# Mutating a minibinder against an RNase NYN domain-containing protein

The target is an RNase NYN domain-containing protein from the FCB group.

Target sequence: MPDTTPLPSARSIDAQIQAEAHPERVMGEKPAVVDGSNVAHFGETGASVENIGLVCDKLIEQGWDPIVISDAALRHQIDNGSAYERMVREGTIVQAPAGTDADYFILSYARRLHAHIVSNDRFRDREQAFPEARDRIIRYMIVDGEVVLEQRAKQRRD

Starting binder: ETMKERSVRLFKKLLGNKKEAKDFAKFVIDMYLGINPEYSQNPEKRAEGIELKKMFDAAIAAA

All structures and outcomes here are computed predictions, and none has been confirmed by experiment.

## Round 1: R9->K

R9->K is predicted to be strongly deleterious relative to the starting design, our first reference. R9, in the binder's first helix, forms a salt bridge with target E146, but the lysine variant cannot be placed reliably on the target. Since lysine keeps the charge, arginine's reach or broad guanidinium group may be what matters.

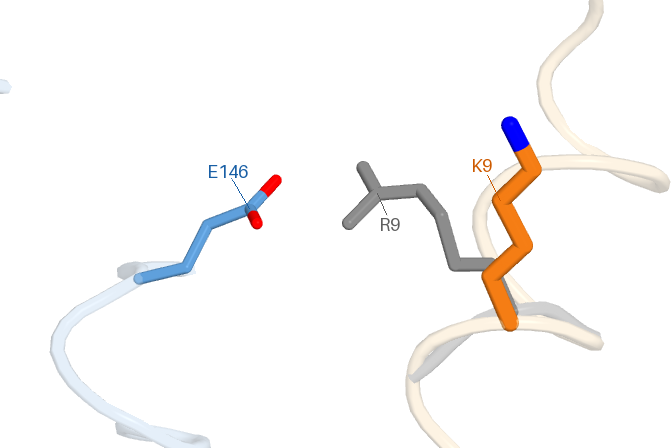
R9->K is overlaid on the reference pose near target E146, with the old side chain gray, the new one orange and target residues blue. Dashes in these pictures mark polar contacts in a single prediction; some don't hold up in repeat predictions, and the text doesn't count them.

## Round 2: F24->V

With F24->V, predicted affinity falls sharply. F24, in the binder's second helix, rests against target M141 and V143, whereas the variant has no dependable binding position. Valine is also hydrophobic, but is probably too short to cover this patch.

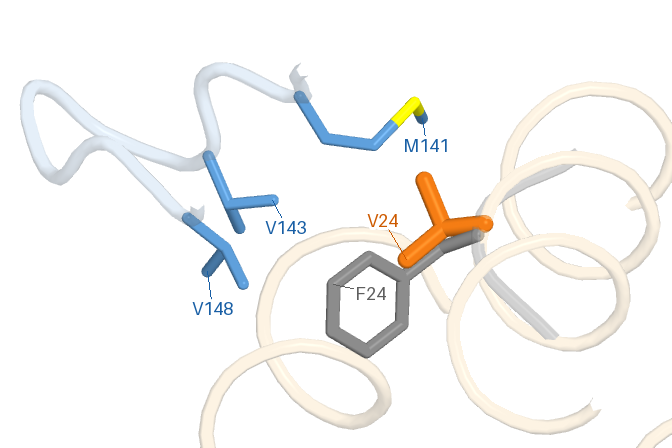
F24->V is overlaid on the reference pose beside target M141, V143 and V148.

## Round 3: R6->E, F27->I, N36->W

Together, R6->E, F27->I and N36->W are predicted to destabilize the complex severely. Binder R6 pairs with target E146 and hydrogen-bonds to the V147 backbone. Binder F27 lies against target R139, Y140, M141, V148 and E150, while loop residue N36 hydrogen-bonds to the backbone of target Q151. No reliable pose survives. Placing glutamate beside E146 could cause repulsion, but the mutations cannot be judged separately.

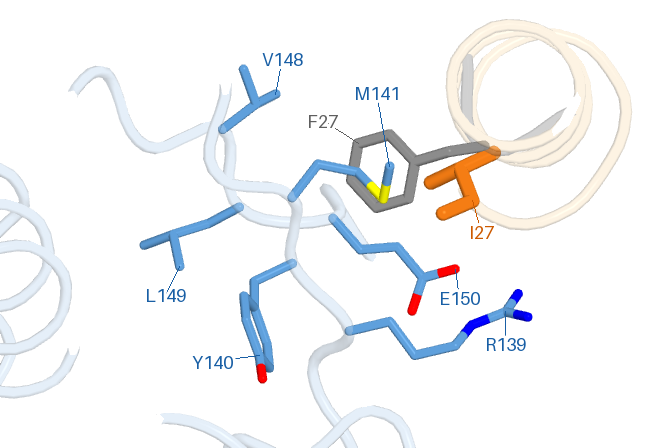
F27->I is overlaid on the reference pose among target R139, Y140, M141, V148 and E150.

## Round 4: E20->M

With E20->M, computed binding goes up. E20, in the second helix, has no consistent partner, whereas methionine lies against target F42. A flexible nonpolar chain plausibly suits that aromatic ring better than a carboxylate does. This variant becomes the reference.

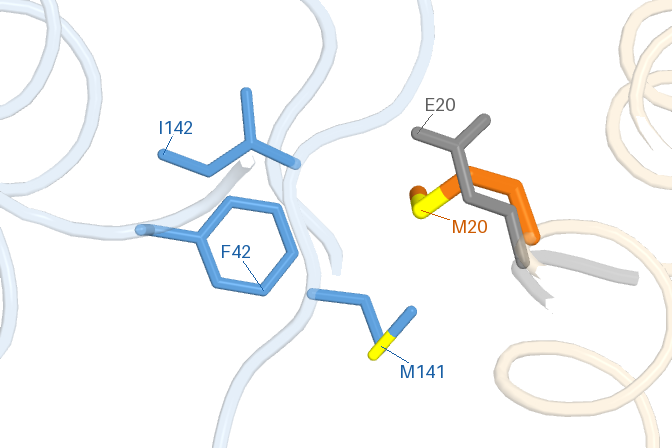
E20->M is shown with target F42, M141 and I142.

## Round 5: R9->K, L14->F, F27->L

The variant with R9->K, L14->F and F27->L is expected to be a much weaker binder. It alters a salt bridge to target E146, a leucine touching target V143 and the broadly engaged F27 ring, and its placement is uncertain. R9->K was damaging alone, so little can be concluded about the other two.

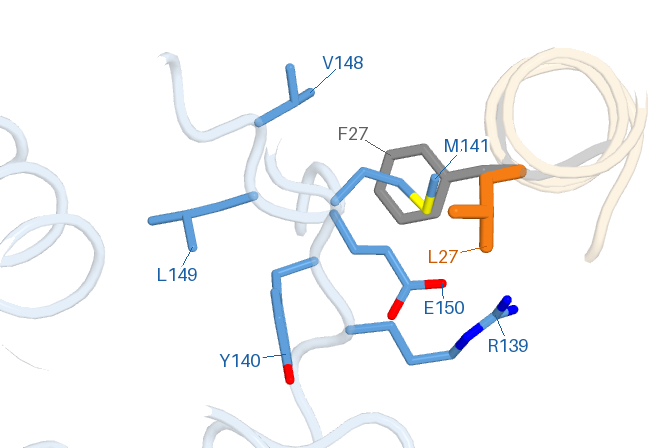
F27->L is overlaid on the reference pose near target R139, M141 and V148.

## Round 6: L10->I, F24->L, E38->D

Predicted affinity falls steeply with L10->I, F24->L and E38->D. In the reference, binder L10 meets target V143 and E146, F24 covers target M141 and V143, and loop residue E38 touches target A153. The variant finds no convincing pose. Each mutation preserves polarity, which suggests that shape matters somewhere among these positions.

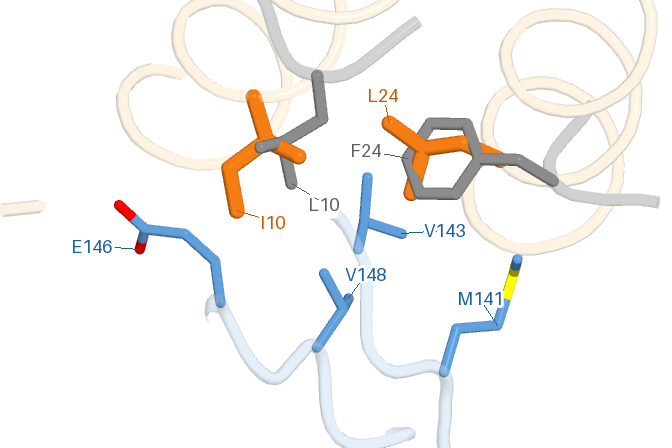
L10->I and F24->L appear with target M141, V143, E146 and V148.

## Round 7: E38->G

E38->G is predicted to be neutral. Glycine gives up the contact with target A153 and only grazes target R156, but binder P37 now rests on A153, perhaps compensating. The reference keeps E38.

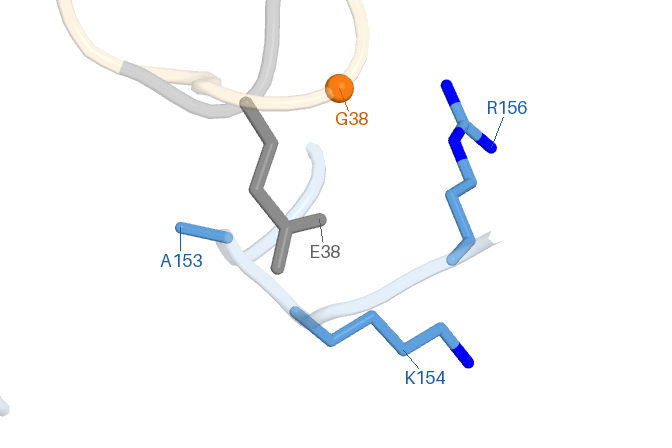
E38->G is shown near target A153, K154 and R156.

## Round 8: R9->K, F27->I, E38->K

Computed binding goes far down with R9->K, F27->I and E38->K. The original residues contact target E146, the surface around target M141, and target A153, respectively. The variant's position is too uncertain to assign new contacts, and R9->K might account for the loss by itself.

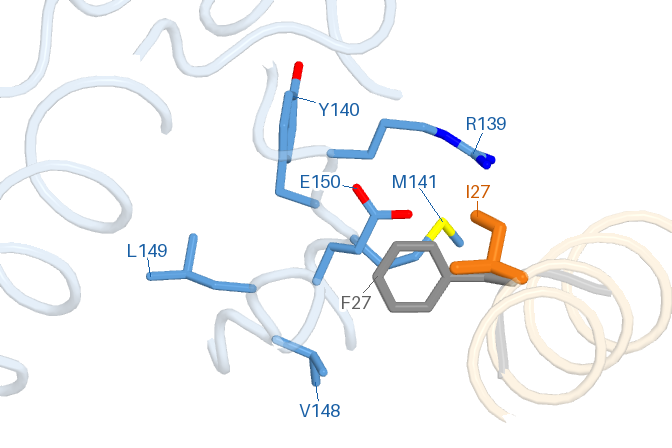
F27->I is overlaid on the reference pose beside target Y140, M141 and V148.

## Round 9: F27->Y

F27->Y is predicted to destabilize the complex greatly. Tyrosine still meets target R139, Y140 and M141 but loses V148 and E150. Binder R6 gains bonds to target E146 and V147, without rescuing the result. The added hydroxyl may prevent the ring from seating across the whole site.

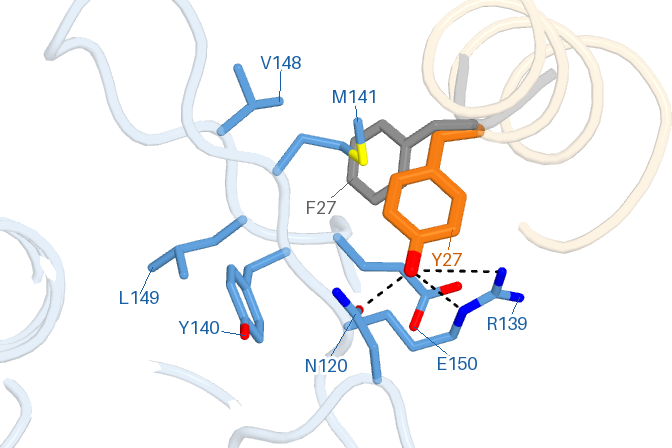
F27->Y appears among target N120, R139, Y140, M141, V148 and E150.

## Round 10: L10->Y, I35->V, Y39->H

Combining L10->Y, I35->V and Y39->H is predicted to be highly deleterious. Y10 retains target V143 and E146, reaches V148 and adds a hydrogen bond to E146. V35 keeps the contact with target E150, while H39 loses a faint one with target Q151. Binder K26 also comes near the like-charged target R122. That could be unfavorable, but the contacts do not clearly explain so large a loss.

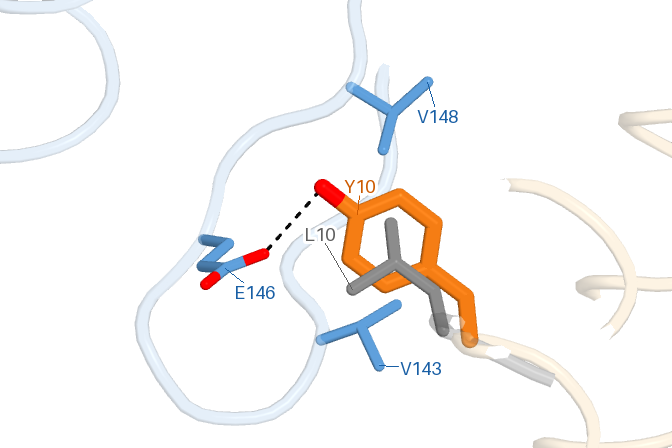
L10->Y is shown with target V143, E146 and V148.

## Round 11: K13->H, N36->V, E38->W

With K13->H, N36->V and E38->W, the design is expected to be a far weaker binder. Histidine, usually uncharged, loses K13's salt bridge to target D144, and valine loses N36's hydrogen bond to the target Q151 backbone. W38 still touches target A153, and binder R6 gains a salt bridge to target E146. Either lost polar interaction could contribute.

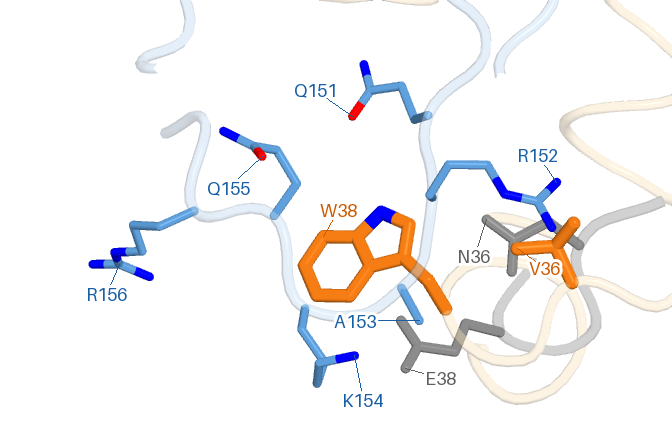
E38->W and N36->V appear along target residues Q151 to R156.

## Round 12: I35->L

I35->L leaves predicted affinity about unchanged. Both side chains lean from the binder's loop onto target E150, so this contact seems to tolerate different branching. The reference retains I35.

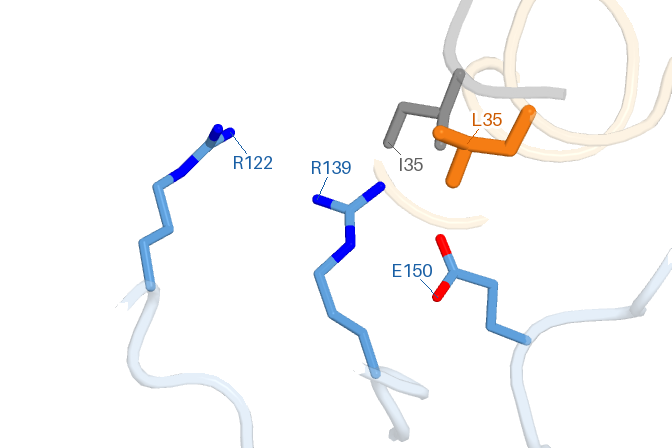
I35->L is shown near target R122, R139 and E150.

## Round 13: F24->V

F24->V, now in the presence of M20, is again predicted to be strongly deleterious. Without the ring over target M141 and V143, no trustworthy pose emerges. The methionine's contact with target F42 apparently cannot substitute for it.

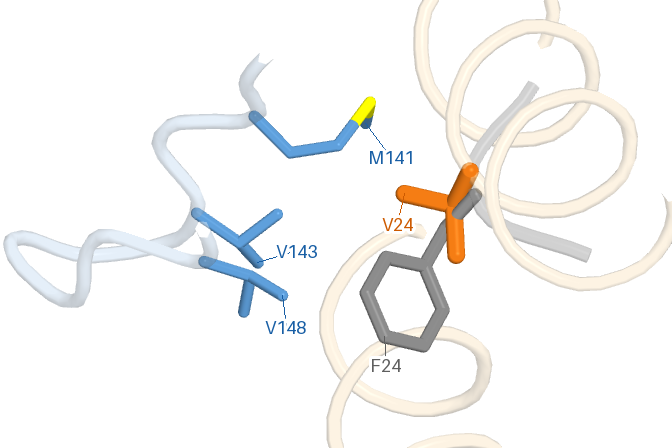
F24->V appears beside target M141, V143 and V148.

## Round 14: L14->Y, M20->R, I35->V

Computed binding goes down sharply with L14->Y, M20->R and I35->V. The original residues touch target V143, F42 and E150, respectively, and the variant has no well-defined placement. Bringing polar groups to the first two, nonpolar, partners may be costly, though no mutation is isolated.

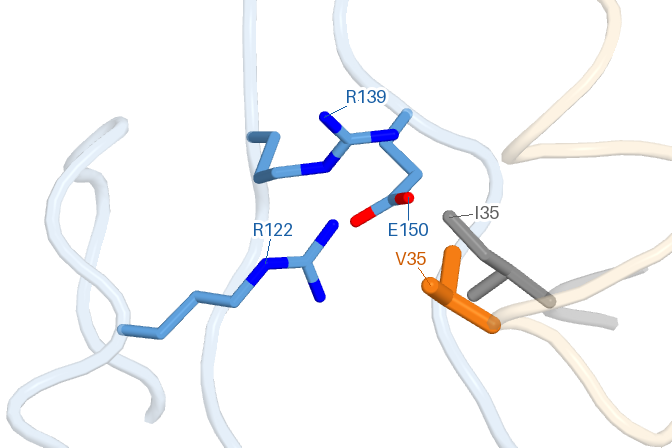
I35->V is shown with target R122, R139 and E150.

## Round 15: M20->R, F27->Y, Y39->W

M20->R, F27->Y and Y39->W are together predicted to destabilize the complex severely. They alter the partner of target F42, the ring beside target M141 and a marginal contact with target Q151, leaving the pose unresolved. Judging from round 9, F27->Y could be sufficient.

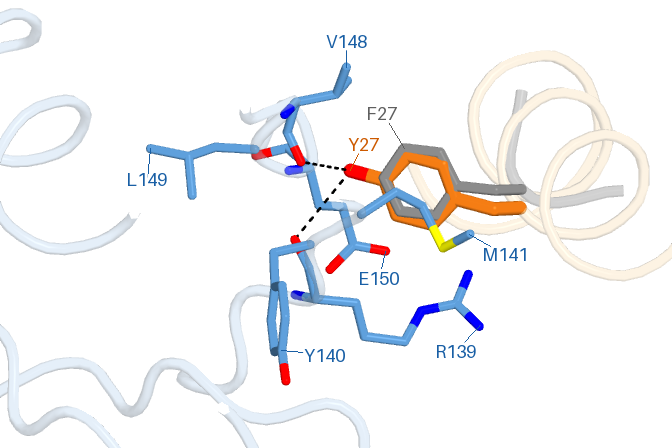
F27->Y appears near target R139, Y140, M141 and V148.

## Round 16: N17->D, D23->K, D30->L

Predicted affinity rises with N17->D, D23->K and D30->L. Loop position 17 has no lasting contact before or after. In the second helix, position 23 still only brushes target M141, and position 30 trades a light touch on target R139 for one on R156.

The binder shifts, however: its R6 gains a salt bridge to target E146 and a hydrogen bond to the V147 backbone, and its K13 also pairs with E146. The benefit may therefore be indirect, and it cannot be assigned to one mutation. All three enter the reference.

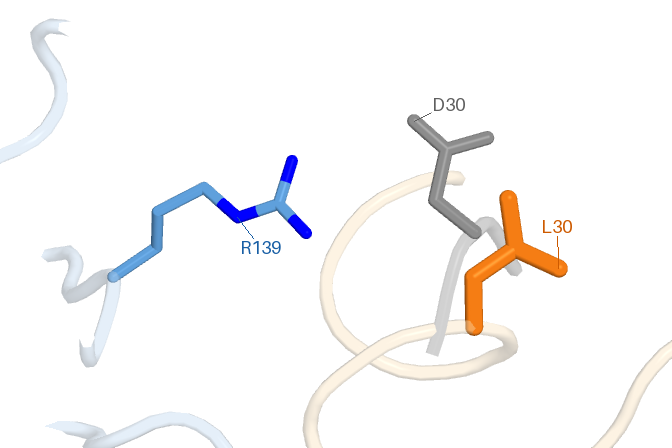
D30->L is shown beside target R139.

## Round 17: Y32->E

The Y32->E variant is expected to be a much weaker binder. Y32, in the second helix, rests on target V148, but glutamate finds no stable partner. The pose moves, binder F24 leaves V148, and binder M31 loses both its contact with target R139 and its backbone hydrogen bond with target Q151. The tyrosine probably helps seat the helix on a nonpolar surface ill suited to a charge.

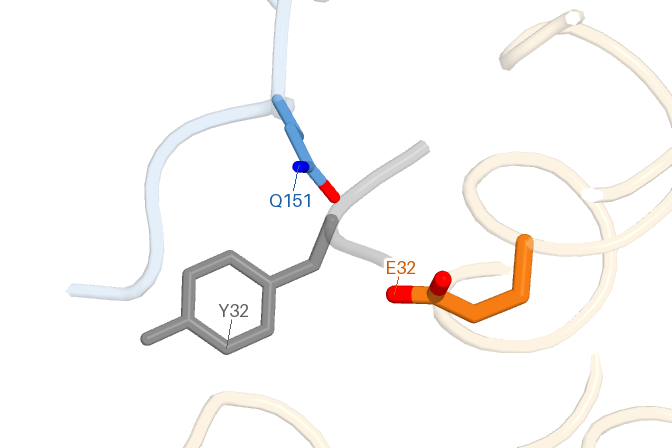
Y32->E appears near target Q151, with the reference binder overlaid on the new pose.

## Round 18: M20->Q

With M20->Q, predicted affinity falls a long way. In the reference, M20 contacts target F42 and M141, while the variant cannot be positioned with confidence. Glutamine is similar in length, so its polar amide is the likely problem.

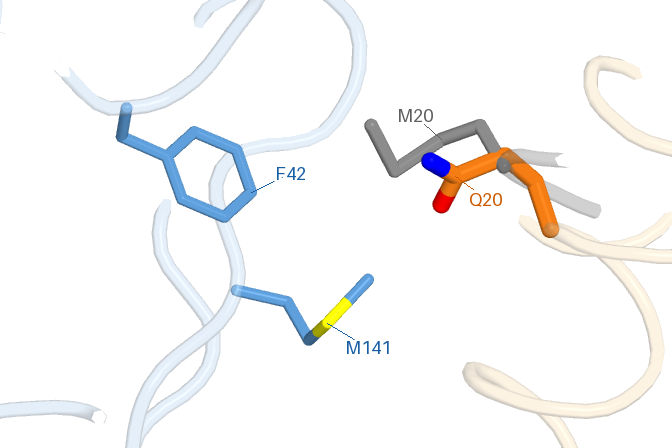
M20->Q is shown with target F42 and M141.

## What the target wants from a binder

The best design comes from round 16 and carries N17->D, E20->M, D23->K and D30->L. Its interface is confidently modelled, and it is expected to be a much stronger binder than the start.

Final binder: ETMKERSVRLFKKLLGDKKMAKKFAKFVILMYLGINPEYSQNPEKRAEGIELKKMFDAAIAAA

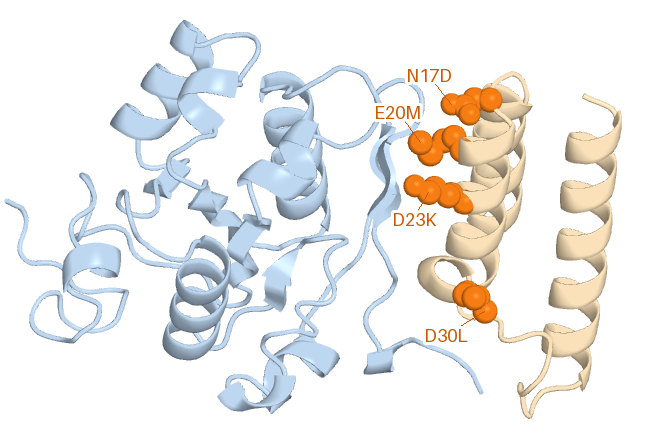
The final complex has the target in pale blue, the binder in pale orange and the side chains that differ from the start as orange spheres.

The predictions favor hydrophobic coverage of target F42, M141, V143 and V148, using methionine at binder position 20, phenylalanines at 24 and 27, and tyrosine at 32. Beside this patch, they favor binder R6, R9 and K13 facing target D144 and E146. Binder L10 and L14 also cover V143, though they, like R6 and K13, were mutated only in combinations. Binder M31 adds a backbone hydrogen bond to target Q151, while the loop tolerates leucine at 35 or glycine at 38.

The predictions disfavor polar residues at 20, a smaller side chain at 24 and glutamate at 32. Even the conservative R9->K and F27->Y carry large predicted costs, suggesting that this surface selects for shape as well as chemical class.